The starting design was a helical minibinder of 90 residues that sat with its second and third helices against the target, an anti-sigma factor antagonist.

The target sequence was: MEHTEPLSAVVSETDGIRVVALAGEIDHQTGSILSAALDPASAPTARIAVDLRQVSFMDSSGINILVTAHNALTEAGGWLRLAAPTEAVTRALHIVGIDSVIGTSATLEQALTY

The binder began as: SLEVVRKVKKVLDDNVPKFEKLLEETKNLSPRAAARERFKLFIRVAGEVQQLVDEAGPLSPGIIDRIHRLILRFFARIGEKYDAHVARNN

Here is the predicted structure of the unmutated complex.
């Protein structure tokens, strides 16, 4: 069975934090799914934790979306946190230095507690 | 439309050696400070590419794909520079 690895996003909320659980690949074709999940208008909270444990690939379009969301949430007095990136995604974030700006943790529990 | 592909390629190609130079220039900074400098370069490059894409107007799927491939190649090339830098300074 041949299929493009689509991106899925499951949005939930816990204790005033929007939790965005992603699975698949983040690229220029799937970026709109990520953008929609991070849209401030879709939830009242300015605090978003993105669970990356099932994200196998992320390119510059995904990274730009995360930076844009980080800036918007920070301006609103909230935050964006990334949780459980795979080794490949962690490396991509590190090479471009995004991990100096956006908080990243090994587990979702860590992102949710601080 | 092929002109935007050429312009994006030039921006990306020119910034591979700038990324390499940045690694050398930041080698004595803390890891966090060095990473911040890489982030500043990435954001500037992304902004330059976005401006070229915006100026070109609507793009065909074929042109969009060519630009995507150039961006993937750029990431591969800066990754290689990063790995070589780490190996030389361990």
């Amino acid at each position: 069975m041949e299929h493009t690895e689509p991106l899925s996003a499951v949005v939930s909320e816990t204790d005033g934090i929007r939790v965005v659980a992603l699975a698949g690949e983040i690229d220029h074709q799937t970026g709109s799914i990520l953008s929609a999940a991070l849209d401030p208008a879709s939830a009242p909270t300015a605090r978003i934790a993105v669970d990356l444990r099932q994200v196998s690939f992320m390119d510059s379009s995904g990274i730009n979306i995360l930076v844009t969301a980080h800036n918007a949430l920070t301006e609103a007095g909230g935050w964006l946190r990334l949780a459980a990136p795979t080794e490949a995604v962690t490396r991509a974030l590190h090479i471009v230095g995004i991990d100096s700006v956006i908080g990243t943790s090994a587990t979702l529990e860590q992102a949710l507690t601080y | 439309s092929l002109e935007v592909v050429r312009k994006v390629k030039k921006v990306l190609d020119d910034n591979v050696p700038k990324f390499e130079k940045l690694l050398e220039e930041t080698k004595n900074l803390s890891p966090r400070a060095a990473a911040r400098e890489r982030f500043k370069l990435f954001i500037r490059v992304a902004g330059e590419v976005q401006q070229l894409v915006d100026e070109a107007g609507p793009l065909s799927p074929g042109i969009i794909d060519r630009i995507h491939r150039l961006i993937l190649r750029f990431f591969a090339r800066i990754g290689e520079k990063y790995d070589a830098h780490v190996a030389r300074n361990n």

In the middle of the interface, the binder's F39, F42, I43, F75 and I78 covered a hydrophobic patch that included target I63, V67, I95 and V96. Around them, binder residues such as R38, Y82 and D83 made polar contacts. Nothing here was measured: the complexes were modelled, and each effect on binding was inferred by scoring the modelled interface. Each round made its swaps on the best design so far, the template.

The first round, R38F+I43M+I71T+Y82F, gave a far poorer predicted binder. In the template, R38 hydrogen-bonded to the backbone of target H94 and I95, and Y82 to target H94. Phenylalanine's side chain could do neither job. The variant could not be placed reliably, however, and no one swap could be blamed.

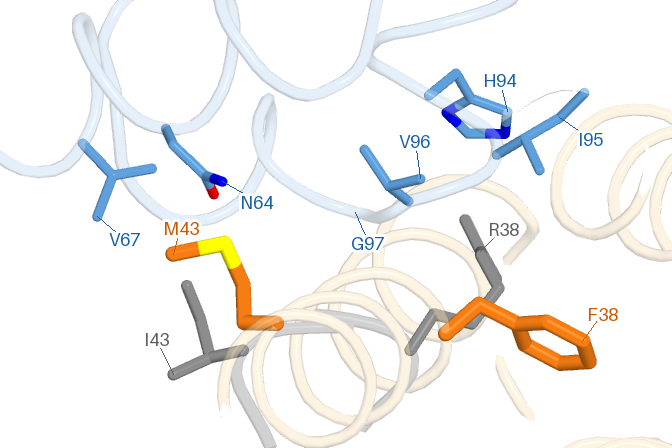
I43M and R38F are laid onto the template's pose, with old side chains gray, new ones orange, and target residues, including V67, H94 and I95, blue. The close-ups each come from a single predicted structure, whose polar contacts are dashed; the discussion ignores those that don't recur across predictions.

Round two tried R38K alone, and the calculation strongly disfavored it. No dependable pose emerged, although the positive charge was preserved. Arginine's broad guanidinium group can reach neighboring backbone carbonyls together, which lysine's amine probably could not match.

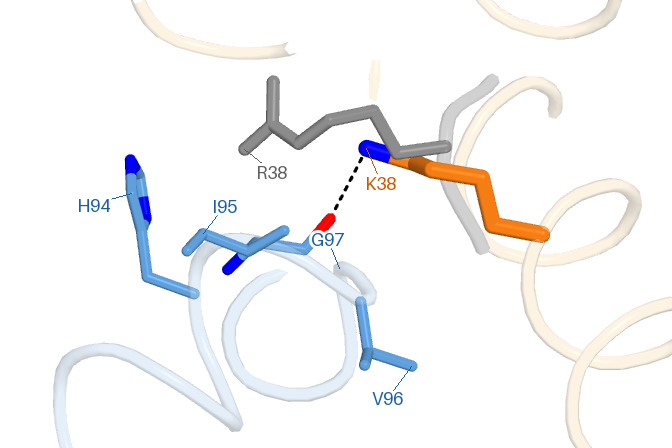
R38K is shown beside target H94, I95, V96 and G97.

With F19V+A35L+R36D+I64S in round three, predicted affinity decreased sharply. Binder F19, A35 and R36 had only grazed the target, and I64 had no consistent contact. Those contacts explained little, and the new pose was uncertain. Crowding at position 35 or a loosened binder core may have contributed.

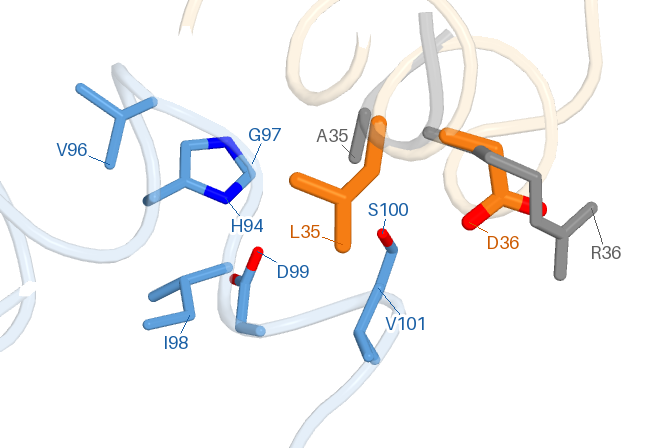
A35L and R36D are overlaid on the template's pose near target G97, D99 and S100.

Round four, I43L+A46T+F75Y+I78Y, was far inferior by the score. Binder F75 had rested against target S60, I63 and V96, and I78 against target I95. Tyrosines may have forced hydroxyls and extra bulk onto this largely nonpolar surface, though the combined swaps and an unresolved pose left the cause open.

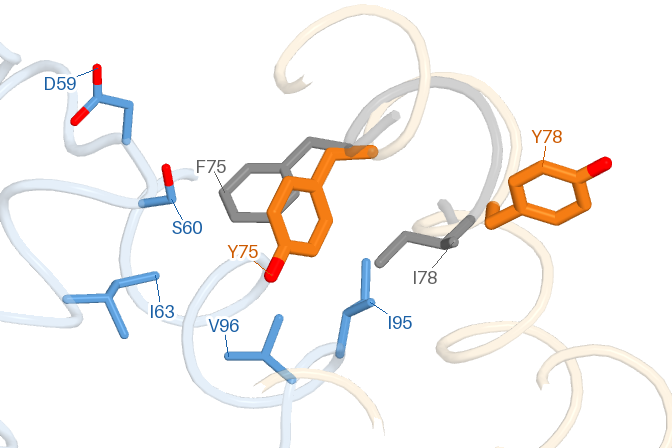
F75Y and I78Y are superimposed on the template's pose by target S60, I63, I95 and V96.

In round five, F75L made a poorer predicted binder. Where the ring had spanned target S60, I63 and V96, leucine only brushed target M58 and V96. In this template, the smaller side chain apparently could not fill the space.

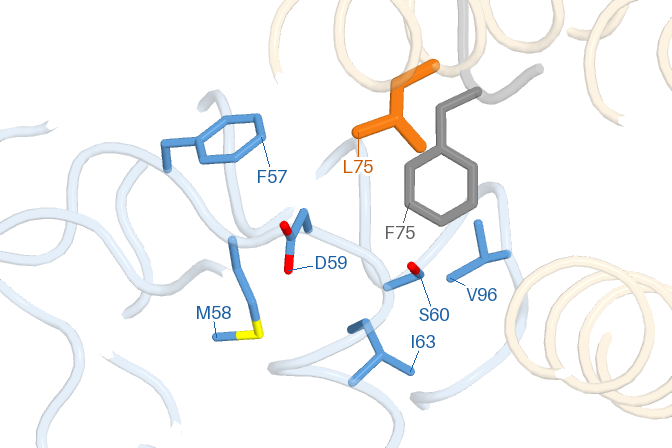
F75L appears among target M58, S60, I63 and V96.

D83N, in round six, was computed to be highly unfavorable. The binder's aspartate had formed a salt bridge with target R91, and the variant had no trustworthy pose. Since asparagine is similar in size but neutral, the charge was probably what mattered.

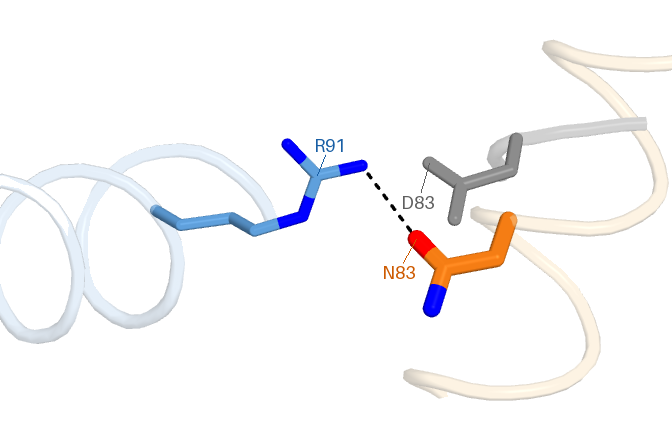
D83N is shown with target R91.

Round seven introduced A35Q, and predicted affinity decreased steeply. The alanine had lain in faint contact with target G97, D99 and S100. The new complex was too uncertain to interpret, but a shortage of room would fit both this glutamine and the earlier variant carrying leucine here.

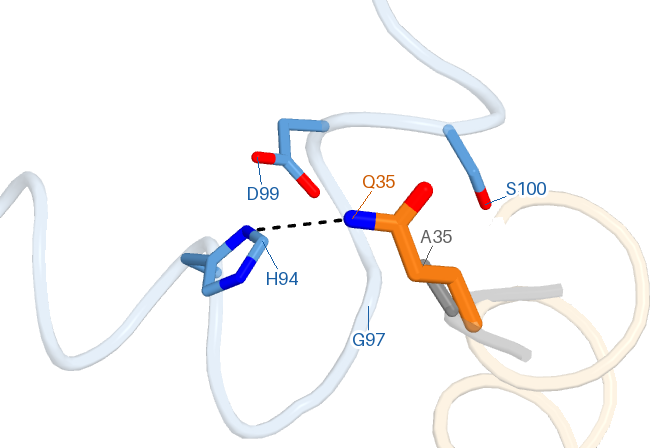
A35Q is drawn near target H94, G97, D99 and S100.

For I43E in round eight, the score was far inferior. The isoleucine had leaned on target V67, while the glutamate variant found no convincing placement. Putting a carboxylate against valine would likely mean shedding water with no polar partner in return.

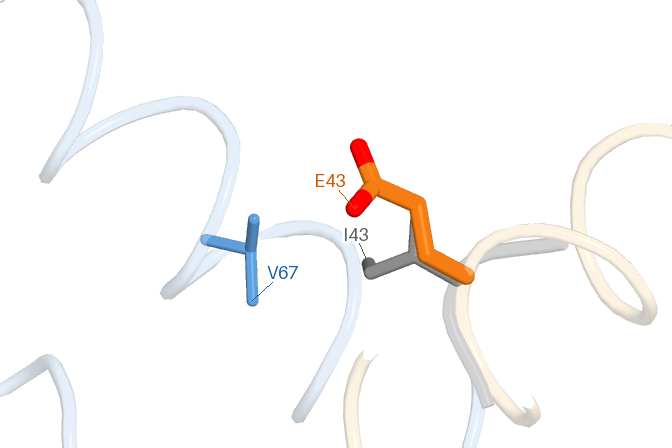
I43E is laid onto the template's pose beside target V67.

Round nine tested A46M, which the calculation favored. Methionine, like alanine, only skimmed target N64, while binder F75 gained contact with target A92. The longer side chain may have adjusted how the helices sat, but its own contacts did not explain the gain. A46M entered the template.

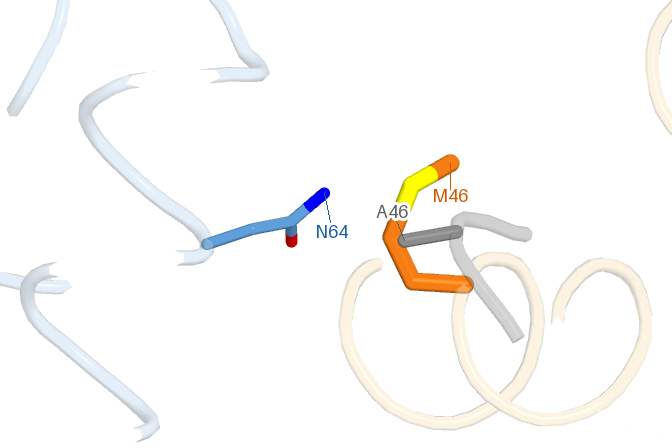
A46M appears next to target N64.

In round ten, I78T produced a much poorer predicted binder. The isoleucine had nestled against target I95, and with threonine the pose became unreliable. A smaller, polar side chain presumably covered that hydrophobic spot less well.

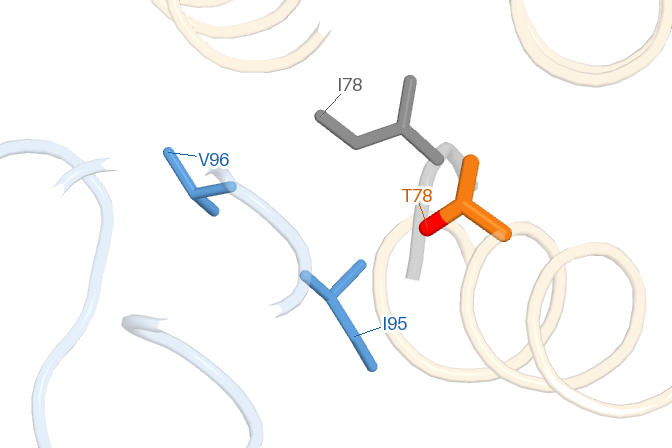
I78T is shown with target I95 and V96.

R38H followed in round eleven and was heavily disfavored by the calculation. As with lysine, no credible pose resulted. Histidine is shorter than arginine and mostly neutral, so it probably could not maintain the bonds to the backbone of target H94 and I95.

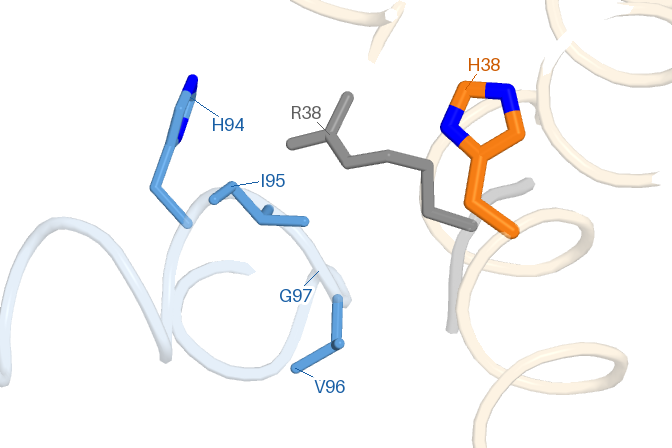
R38H is drawn alongside target H94, I95, V96 and G97.

Round twelve made the swap F42W, and predicted affinity increased greatly. Tryptophan kept phenylalanine's contacts with target S60, I63 and V96, and added both packing and a hydrogen bond with target N64. The indole, a large ring system with an NH donor, seemed well suited to this border between nonpolar and polar surface. There were losses too: binder R38 gave up its bond to the backbone of target I95, and binder I43 and F75 eased away from target V67 and I63, respectively. F42W was carried forward.

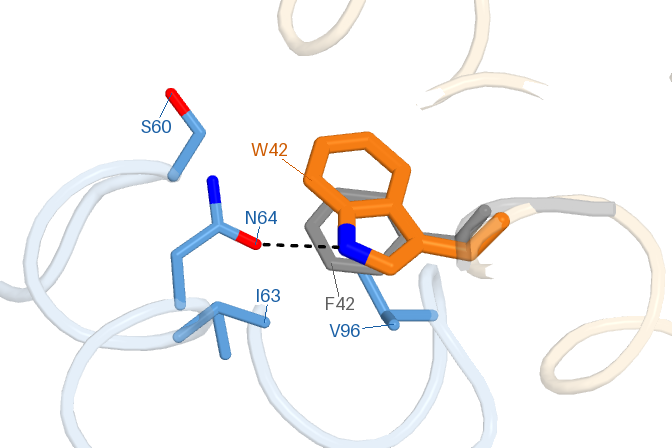
F42W appears among target S60, I63, N64 and V96.

Round thirteen combined F39A+I71N+L72N+G79A and yielded a better predicted binder. Binder A39 lost the ring's contacts with target V67, I98 and V101 but kept the backbone hydrogen bond to target V96. Where L72 had simply rested on target D59, N72 hydrogen-bonded to target D59 and S60, plausibly a better match for that polar edge. Binder A79 settled against target I95, and N71 stayed marginal.

Elsewhere, the backbone of binder R36 bonded to target S100, and binder R38 and I43 recovered their lost contacts. Binder W42 lost its packing with target N64, as did F75 with target D59 and S60. No swap could be credited alone, and all four joined the template.

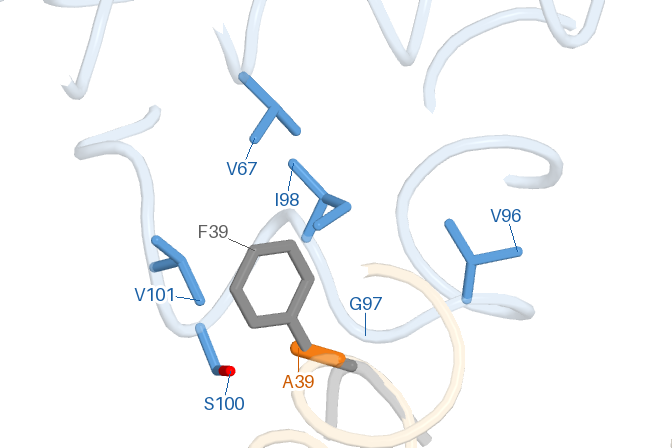
F39A is shown near target V67, V96, G97, I98 and V101.

R32E+A33E+F75L+I78L, in round fourteen, left predicted affinity about the same. Binder positions 32, 33 and 78 made little or no target contact before or after. L75 lay against target D59, S60 and I63, whereas F75 had covered target A92, I95 and V96. Binder R38 and W42 also gained contacts, which may have offset the loss of the ring. The changed template or the accompanying swaps could explain the contrast with round five. The template was kept.

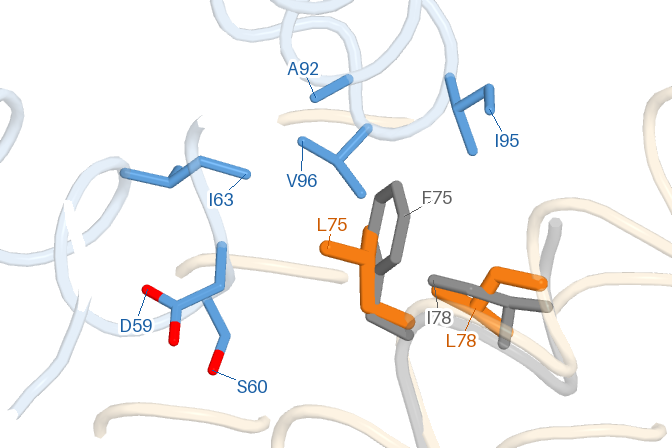
F75L and I78L are drawn with target D59, S60, I63, A92, I95 and V96.

In round fifteen, I78V was computed to be roughly neutral. Binder I78 by then only grazed target V96, and valine lightly touched target I95 and V96. Binder R38 gained contact with target V96, and F75 with target I63. A smaller nonpolar residue seemed tolerable in this setting, but the swap was not retained.

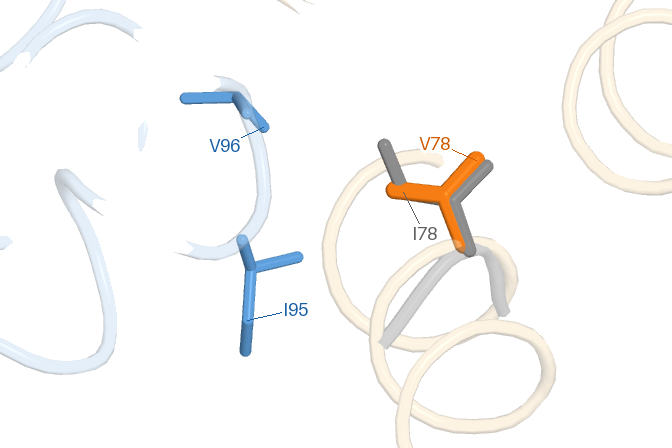
I78V appears beside target I95 and V96.

Round sixteen tried H68V, which was about level with the template by the score. Valine still lay against target H28 but lost histidine's hydrogen bond to target S61, and binder D65 lost its bond to target H28. Such peripheral bonds may have been worth little in competition with water. The template stayed unchanged.

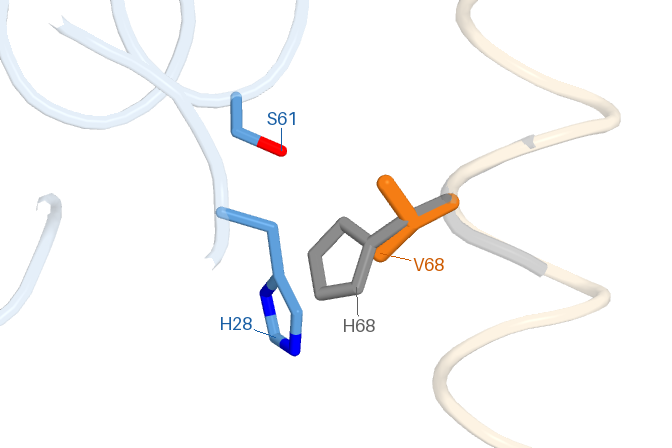
H68V is shown with target H28 and S61.

The best design overall came from round thirteen and carried F39A+F42W+A46M+I71N+L72N+G79A. It was a far better predicted binder than the start, with a confidently modelled interface.

Its sequence was: SLEVVRKVKKVLDDNVPKFEKLLEETKNLSPRAAARERAKLWIRVMGEVQQLVDEAGPLSPGIIDRIHRLNNRFFARIAEKYDAHVARNN

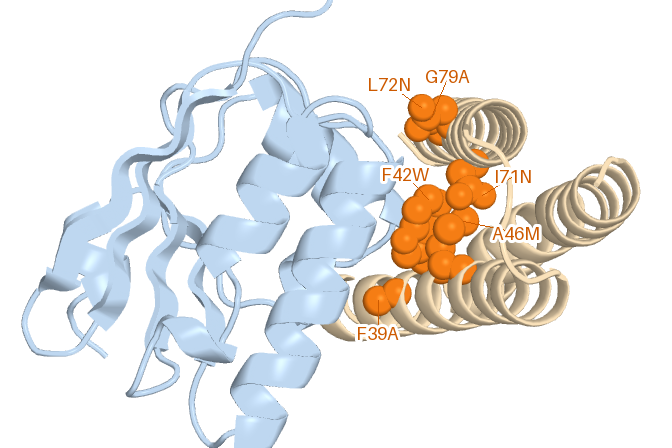
The whole final complex is shown with the target pale blue, the binder pale orange, and side chains that differ from the start as orange spheres.

What the predictions favored against this target was a hydrophobic center held by specific polar anchors. The center called for tryptophan at binder position 42, covering target I63 and V96 while bonding to N64, with nonpolar side chains at binder positions 43, 75 and 78. The anchors were arginine at 38, for the backbone of target H94 and I95, and aspartate at 83, for target R91. Binder Y82 also engaged target H94, though it was never tested alone. Methionine was favored at 46, while alanines at 39 and 79 and asparagines at 71 and 72 were supported only as a group.

The predictions argued against replacing binder R38, even with lysine, neutralizing D83, enlarging A35, or putting charged or polar side chains at 43 or 78. They left more freedom at binder position 68, and tolerated leucine at 75 only in a later template alongside other swaps.